Biochemist: A methionine on a helix stands out in the helix-and-strand site on our target, an antibiotic biosynthesis monooxygenase from Roseobacteraceae.

The target sequence is: MAVLVIAELKTAYERRDTLLEFVQTLAAHSRAEPGCLSYRPMLDVDQAGTIVIVEKWQSAAALEAHGQTAHMADFKAELGGVEVSIETFDIANPS

The starting binder, a nanobody numbered sequentially along its chain, is: QVQLVESGGGSVQAGGSLRLSCAASGSPISNYVMAWFRQAPGKGREGVAVILLNLPYVDAVKGRFTISQDNAKNTLYLQMNSLKPEDTAMYYCAAVPLTQRILLDGRPEQYAYWGQGTQVTVSS

This is the structural model for those sequences.
């Protein structure tokens, strides 16, 4: 069963561009992982300090392996002062 | 629905260590955000640590405790080191489905499933 993840990263607007650099690095590494179908960071047009990441993973196992990568640990180290929320969905057609 | 049972509590002298376990049944813990909470007498429940995708969040005790999970054993752990008398509390395992939107800040009202708790008592 493929998995859709919606992550929201809320920070103060003056820190948004620095966080976006870390997110872009994370996205580049994440797209190279086995089982990453897509990894799309987005800016919220109505909330200036919010970055949304929409992720598709081939399986729950692929998502679990993503959580154990060095690039996730490196990114997590940069989340001081960032409010993180996560929503996860099982999906039948990942296209 | 997931059912949670804590174990591993007990009495220990200050500076000691304990490892708490939370055995889950009825559903794989990999489908949940898992957390440890504690409640001292006369206090509300306090988030101790939260784990998502094998990454820990919330650190109420400045690195003295380590949350982990073993999905193959369907078990959540809390390794408690350098214990202090103020760590004395009832410790609870909690879970909320990953399909819900979850803030990773350790607030207890988001969690749907709770164990009965295990007592930890730290003496000086």
């Amino acid at each position: 069963m493929a998995v859709l993840v919606i992550a929201e990263l809320k920070t103060a607007y003056e820190r948004r561009d620095t966080l976006l650099e870390f997110v872009q690095t994370l996205a580049a590494h994440s797209r190279a992982e086995p089982g990453c179908l897509s990894y799309r960071p987005m800016l919220d047009v109505d909330q200036a300090g919010t970055i949304v990441i929409v992720e598709k993973w081939q399986s729950a196992a692929a998502l679990e392996a993503h959580g154990q990568t060095a690039h996730m640990a490196d990114f997590k180290a940069e989340l001081g002062g960032v409010e993180v929320s996560i929503e996860t969905f099982d999906i039948a057609n990942p296209s | 629905q997931v059912q949670l049972v804590e174990s591993g509590g007990g009495s220990v002298q200050a500076g000691g260590s304990l490892r708490l376990s939370c055995a889950a049944s009825g559903s794989p813990i990999s489908n949940y955000v898992m957390a440890w909470f504690r409640q001292a007498p006369g206090k509300g429940r306090e988030g101790v640590a939260v784990i998502l995708l094998n990454l820990p969040y919330v650190d109420a005790v400045k690195g003295r405790f380590t949350i982990s999970q073993d999905n193959a054993k369907n078990t959540l752990y809390l390794q408690m080191n350098s214990l202090k008398p103020e760590d004395t509390a009832m410790y609870y395992c909690a879970a909320v489905p990953l399909t819900q939107r979850i803030l990773l800040d350790g607030r207890p009202e988001q969690y749907a499933y709770w164990g009965q708790g295990t007592q930890v008592t730290v003496s000086s």

Structural biologist: Every structure and binding effect here is a computed prediction, with nothing measured at the bench.

Biochemist: What do Q100L and R101N do in the binder's CDR3 loop?

Structural biologist: Predicted affinity falls. Neither design has a reliable pose, so contacts cannot explain why. The start remains the baseline.

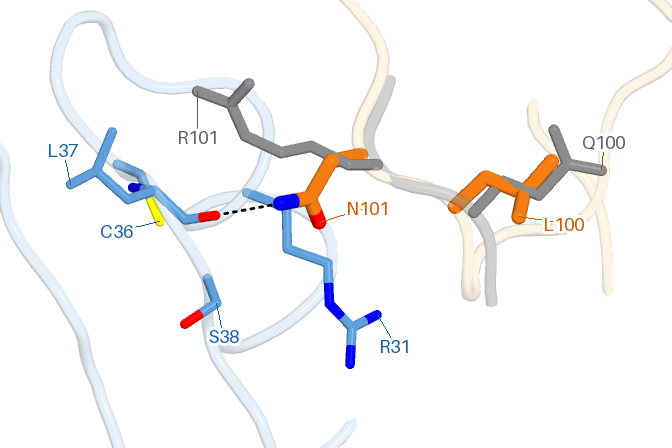
Q100L and R101N near target R31, L37 and S38, with the old binder overlaid on the new pose, old side chains gray, new ones orange and target residues blue. The close-ups each come from a single predicted structure, whose polar contacts are dashed; the description keeps to bonds found in a majority of the models.

Biochemist: And R101P alone?

Structural biologist: It is predicted to bind better and becomes the baseline. A credible pose emerges, with binder P101 against S85 on a target strand. Proline restricts the backbone, which may steady the loop.

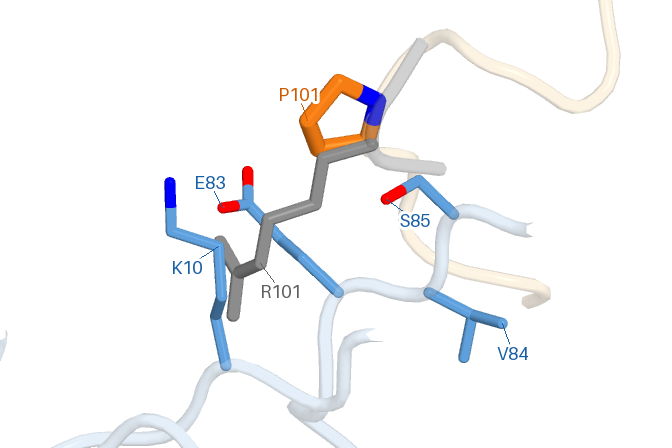
R101P near target E83, V84 and S85, with the old binder overlaid on the new pose.

Biochemist: What about I102L next door?

Structural biologist: Predicted affinity falls sharply. Binder I102 makes a backbone-to-backbone hydrogen bond with target V84, whereas leucine leaves the pose uncertain. Isoleucine branches at its beta carbon, which may favor the extended shape this pairing needs.

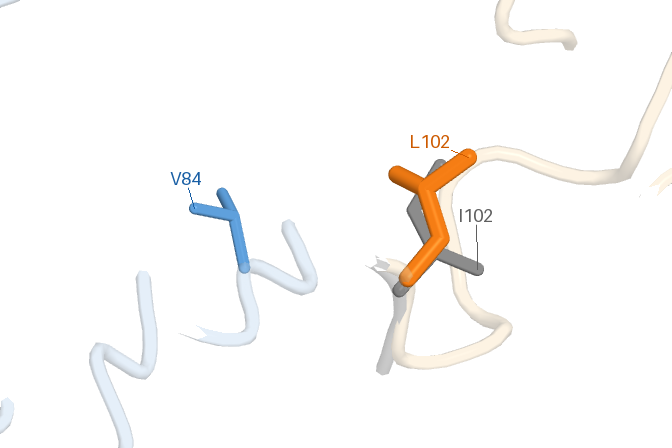
I102L beside target V84.

Biochemist: Suppose N54S in CDR2 joins P101V and L103M.

Structural biologist: That is predicted to bind much worse, with no dependable pose. In the baseline, binder N54 hydrogen-bonds to target E64 and Q68, P101 meets target S85, and L103 lies across target G81, V82 and E83. Any of these mutations could be responsible.

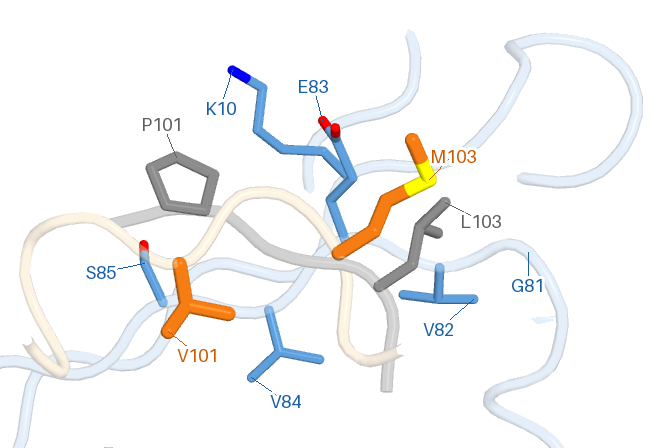
P101V and L103M near target G81 through S85, with the variant overlaid on the earlier pose.

Biochemist: How do N31T, L98I and I102V fare?

Structural biologist: Together they are predicted to boost binding, and all enter the baseline. Binder position 31, in CDR1, has no lasting contact either way. Position 98 still rests against target I86 and bonds to its backbone, while 102 keeps its bond to target V84. Unchanged contacts leave the gain unexplained.

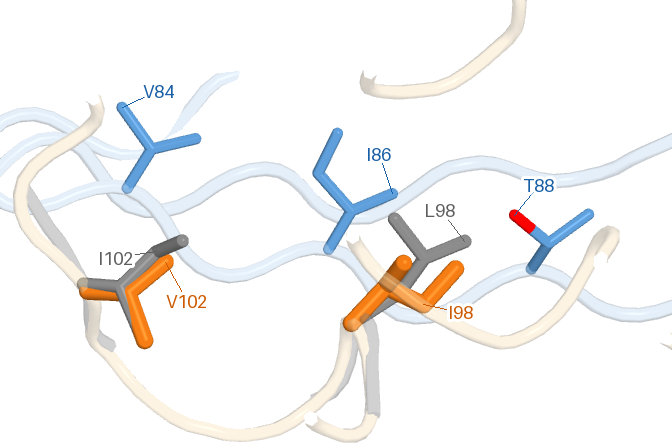
L98I and I102V beside target V84, I86 and T88.

Biochemist: What happens with Y57V in CDR2?

Structural biologist: Predicted affinity falls. The tyrosine leans on target K76 and L79, but with valine the pose is doubtful. Valine may be too short to span them.

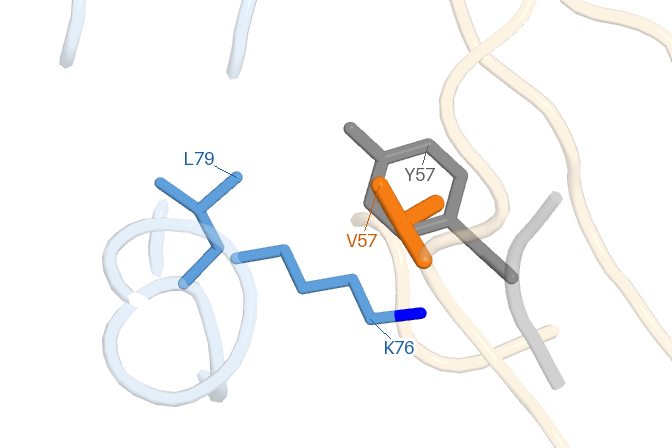
Y57V beside target K76 and L79.

Biochemist: And Y57F?

Structural biologist: Predicted affinity rises, so F57 joins the baseline. It keeps both contacts. A ring without the hydroxyl plausibly better suits target L79 and the hydrocarbon stem of K76.

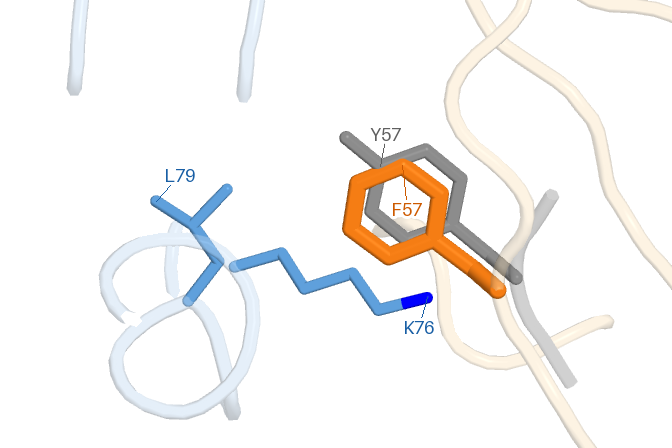
Y57F beside target K76 and L79.

Biochemist: What does A112D do in CDR3?

Structural biologist: Predicted affinity is about level, and the baseline stands. Neither side chain makes steady contact with the target.

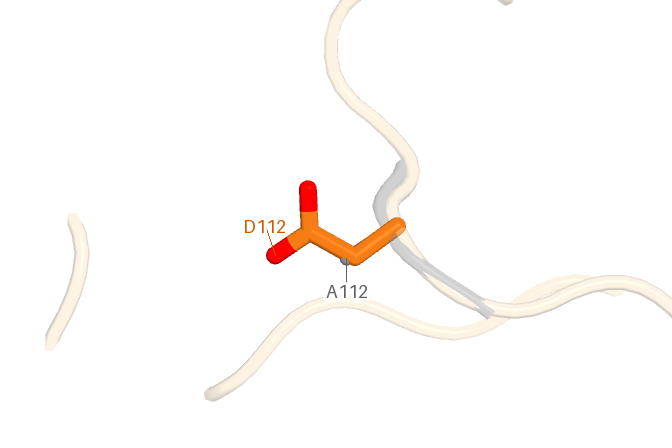
A112D, with no target residue close enough to draw.

Biochemist: Take F57L, Q100K and L103M together.

Structural biologist: They are predicted to diminish binding greatly, and the pose becomes unreliable. Binder Q100 only grazes target V84 and S85, so disturbed packing at 57 or 103 seems likelier, though this round cannot separate them.

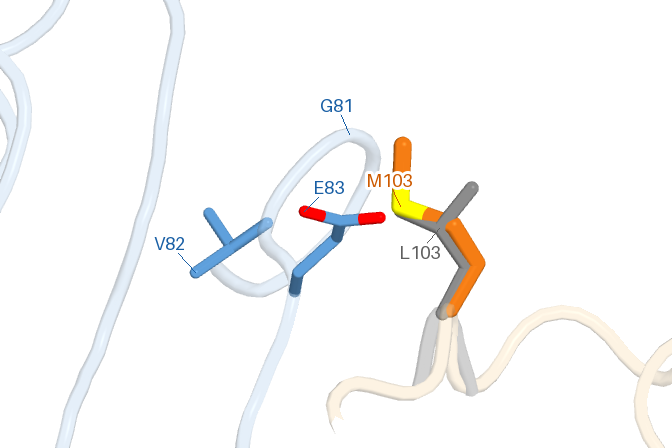
L103M beside target G81, V82 and E83.

Biochemist: What about L52W in CDR2 with I98D?

Structural biologist: Predicted affinity falls steeply. Binder position 52 trades target I86 for L79 and V84, while D98 retains both the backbone bond and the contact with target I86. A charge against that nonpolar side chain could be costly, as could tryptophan's bulk.

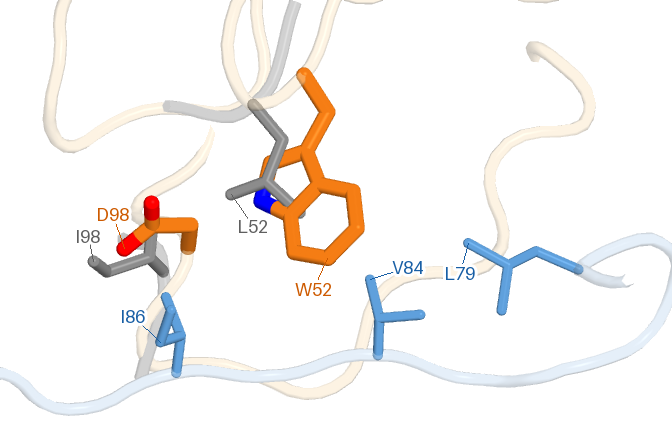
L52W and I98D near target L79, V84 and I86.

Biochemist: And F57Q with L103R?

Structural biologist: The pair is predicted to bind far worse, without a trustworthy pose. Polar side chains replace nonpolar ones that rest on target K76 and L79 and on G81 through E83, possibly weakening either patch.

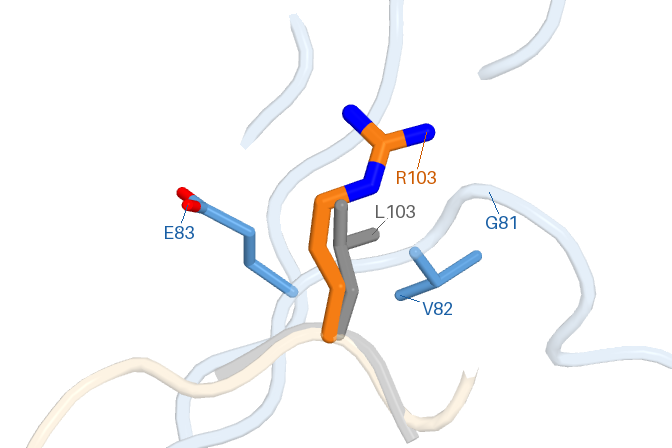
L103R beside target G81, V82 and E83.

Biochemist: How does a round of L52K, I98G and L103F go?

Structural biologist: Predicted affinity falls a long way, and no clear pose remains. Binder L52 and I98 both touch target I86; lysine brings charge there, and glycine removes a side chain. Phenylalanine may also fit poorly against target G81 through E83.

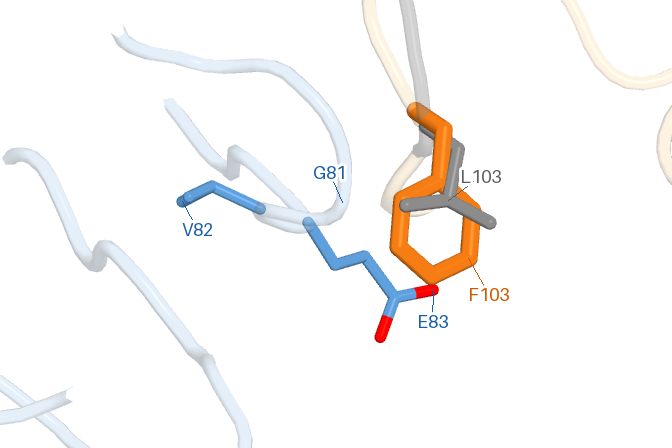
L103F beside target G81, V82 and E83.

Biochemist: What of T99H, P101W and L103K?

Structural biologist: They are predicted to diminish binding severely, and the pose shifts. Binder V102 now pairs with target I86 and L104 with target V84, suggesting a two-residue slip. Position 99 still only brushes the strand, W101 spreads to target I6 and E8, and K103 forms a salt bridge with target E83. But binder F57 loses target K76 and L79, and binder L53 moves from target I86 to L63. The new contacts apparently cannot compensate.

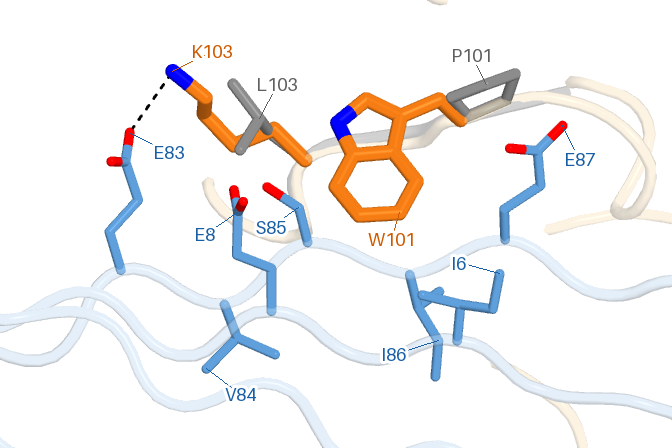
P101W and L103K near target I6, E8 and E83 through E87, with the old binder overlaid on the new pose.

Biochemist: And V102F alone?

Structural biologist: It is predicted to bind much worse. The backbone bond survives and the ring touches target V84, but binder L104 loses its own contact there. The ring may crowd it out.

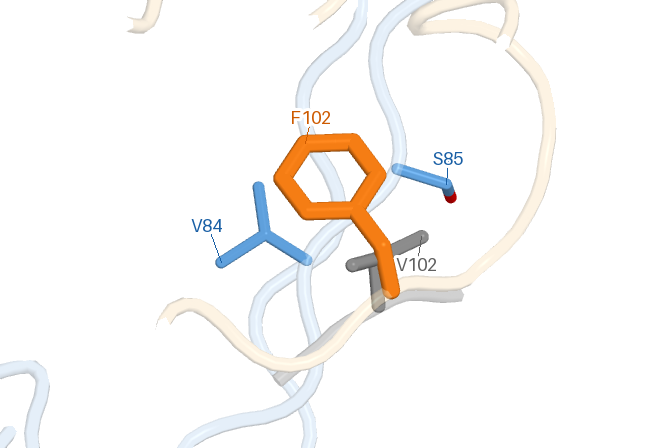
V102F beside target V84 and S85.

Biochemist: What does L55D do in CDR2?

Structural biologist: Predicted affinity falls heavily. Leucine lies against target K76; aspartate touches K76 and G67 without forming a salt bridge, and binder I98 loses its packing against target I86. This spot seems to prefer a nonpolar partner despite the lysine's charge.

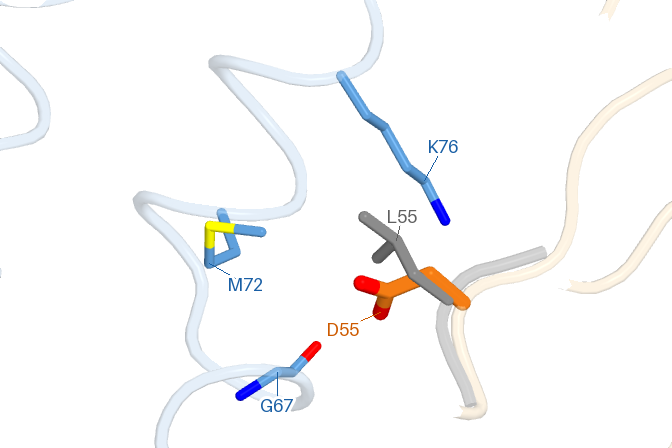
L55D near target G67, M72 and K76.

Biochemist: How about V102I with A112D?

Structural biologist: Predicted affinity rises, and both enter the baseline. The backbone bond to target V84 persists and binder D112 has no stable contact, so contacts give no explanation. Since A112D alone is neutral, isoleucine is the likelier contributor, though the two may cooperate.

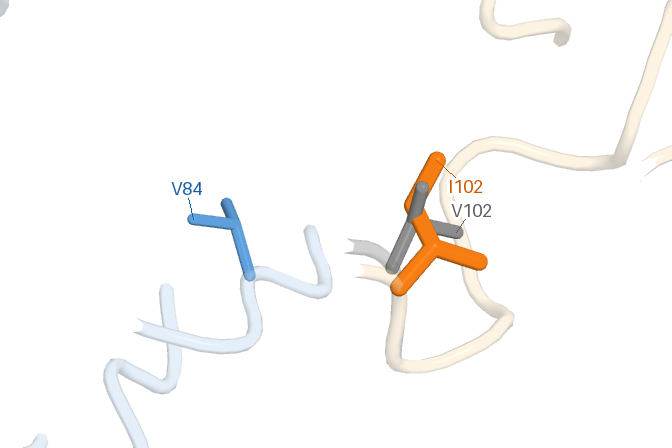
V102I beside target V84.

Biochemist: What comes of L52W, P101L and L104Y?

Structural biologist: They are predicted to diminish binding drastically, leaving the placement uncertain. The original residues meet target I86, S85 and V84, respectively. Each replacement is larger, so crowding is plausible.

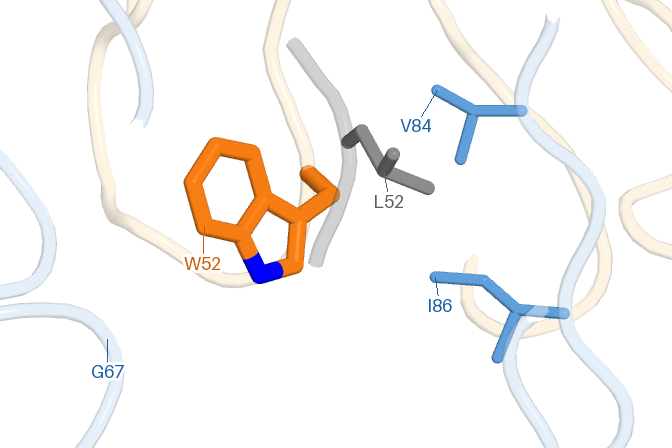
L52W near target G67, V84 and I86, with the variant overlaid on the earlier pose.

Biochemist: And F57Q, T99L and L103H?

Structural biologist: That variant is predicted to bind far worse and has no convincing pose. Binder T99 merely skims target S85 through E87, so losing the nonpolar packing of binder F57 or L103 is the more probable cause.

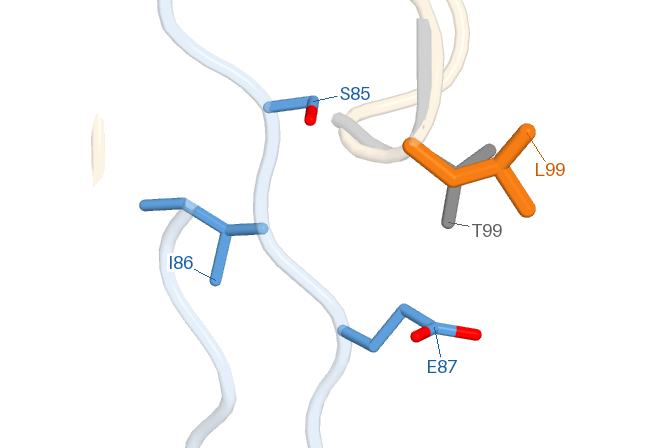
T99L near target S85, I86 and E87, with the variant overlaid on the earlier pose.

Biochemist: Which design is best overall?

Structural biologist: The one carrying N31T, Y57F, L98I, R101P and A112D, with isoleucine restored at 102. It is predicted to bind far better than the start, with moderate confidence in its modelled interface.

Its sequence is: QVQLVESGGGSVQAGGSLRLSCAASGSPISTYVMAWFRQAPGKGREGVAVILLNLPFVDAVKGRFTISQDNAKNTLYLQMNSLKPEDTAMYYCAAVPITQPILLDGRPEQYDYWGQGTQVTVSS

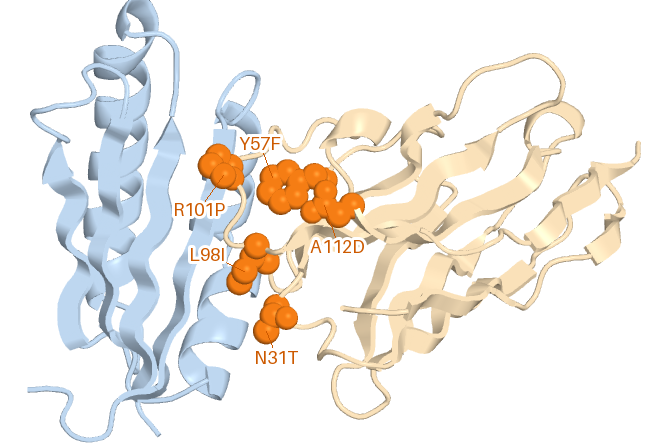
The final complex, with the target pale blue, the binder pale orange and side chains that differ from the start as orange spheres.

Biochemist: So what does this target want from a binder?

Structural biologist: The predictions favor backbone pairing flanked by nonpolar packing. In CDR3, I98 and I102 bond to the backbone of target I86 and V84. Position 102 does best with a beta-branched side chain, and 101 with proline against target S85. Binder L103 and L104 cover target G81 through V84. In CDR2, L52 and L53 meet target I86, L55 and the backbone of P56 engage target K76, and phenylalanine at 57 spans target K76 and L79.

The predictions disfavor leucine or phenylalanine at binder position 102, valine at 57 and aspartate at 55. Charge or extra bulk at 52 and 103, and aspartate or glycine at 98, also look unfavorable, though that evidence comes only from combined mutations.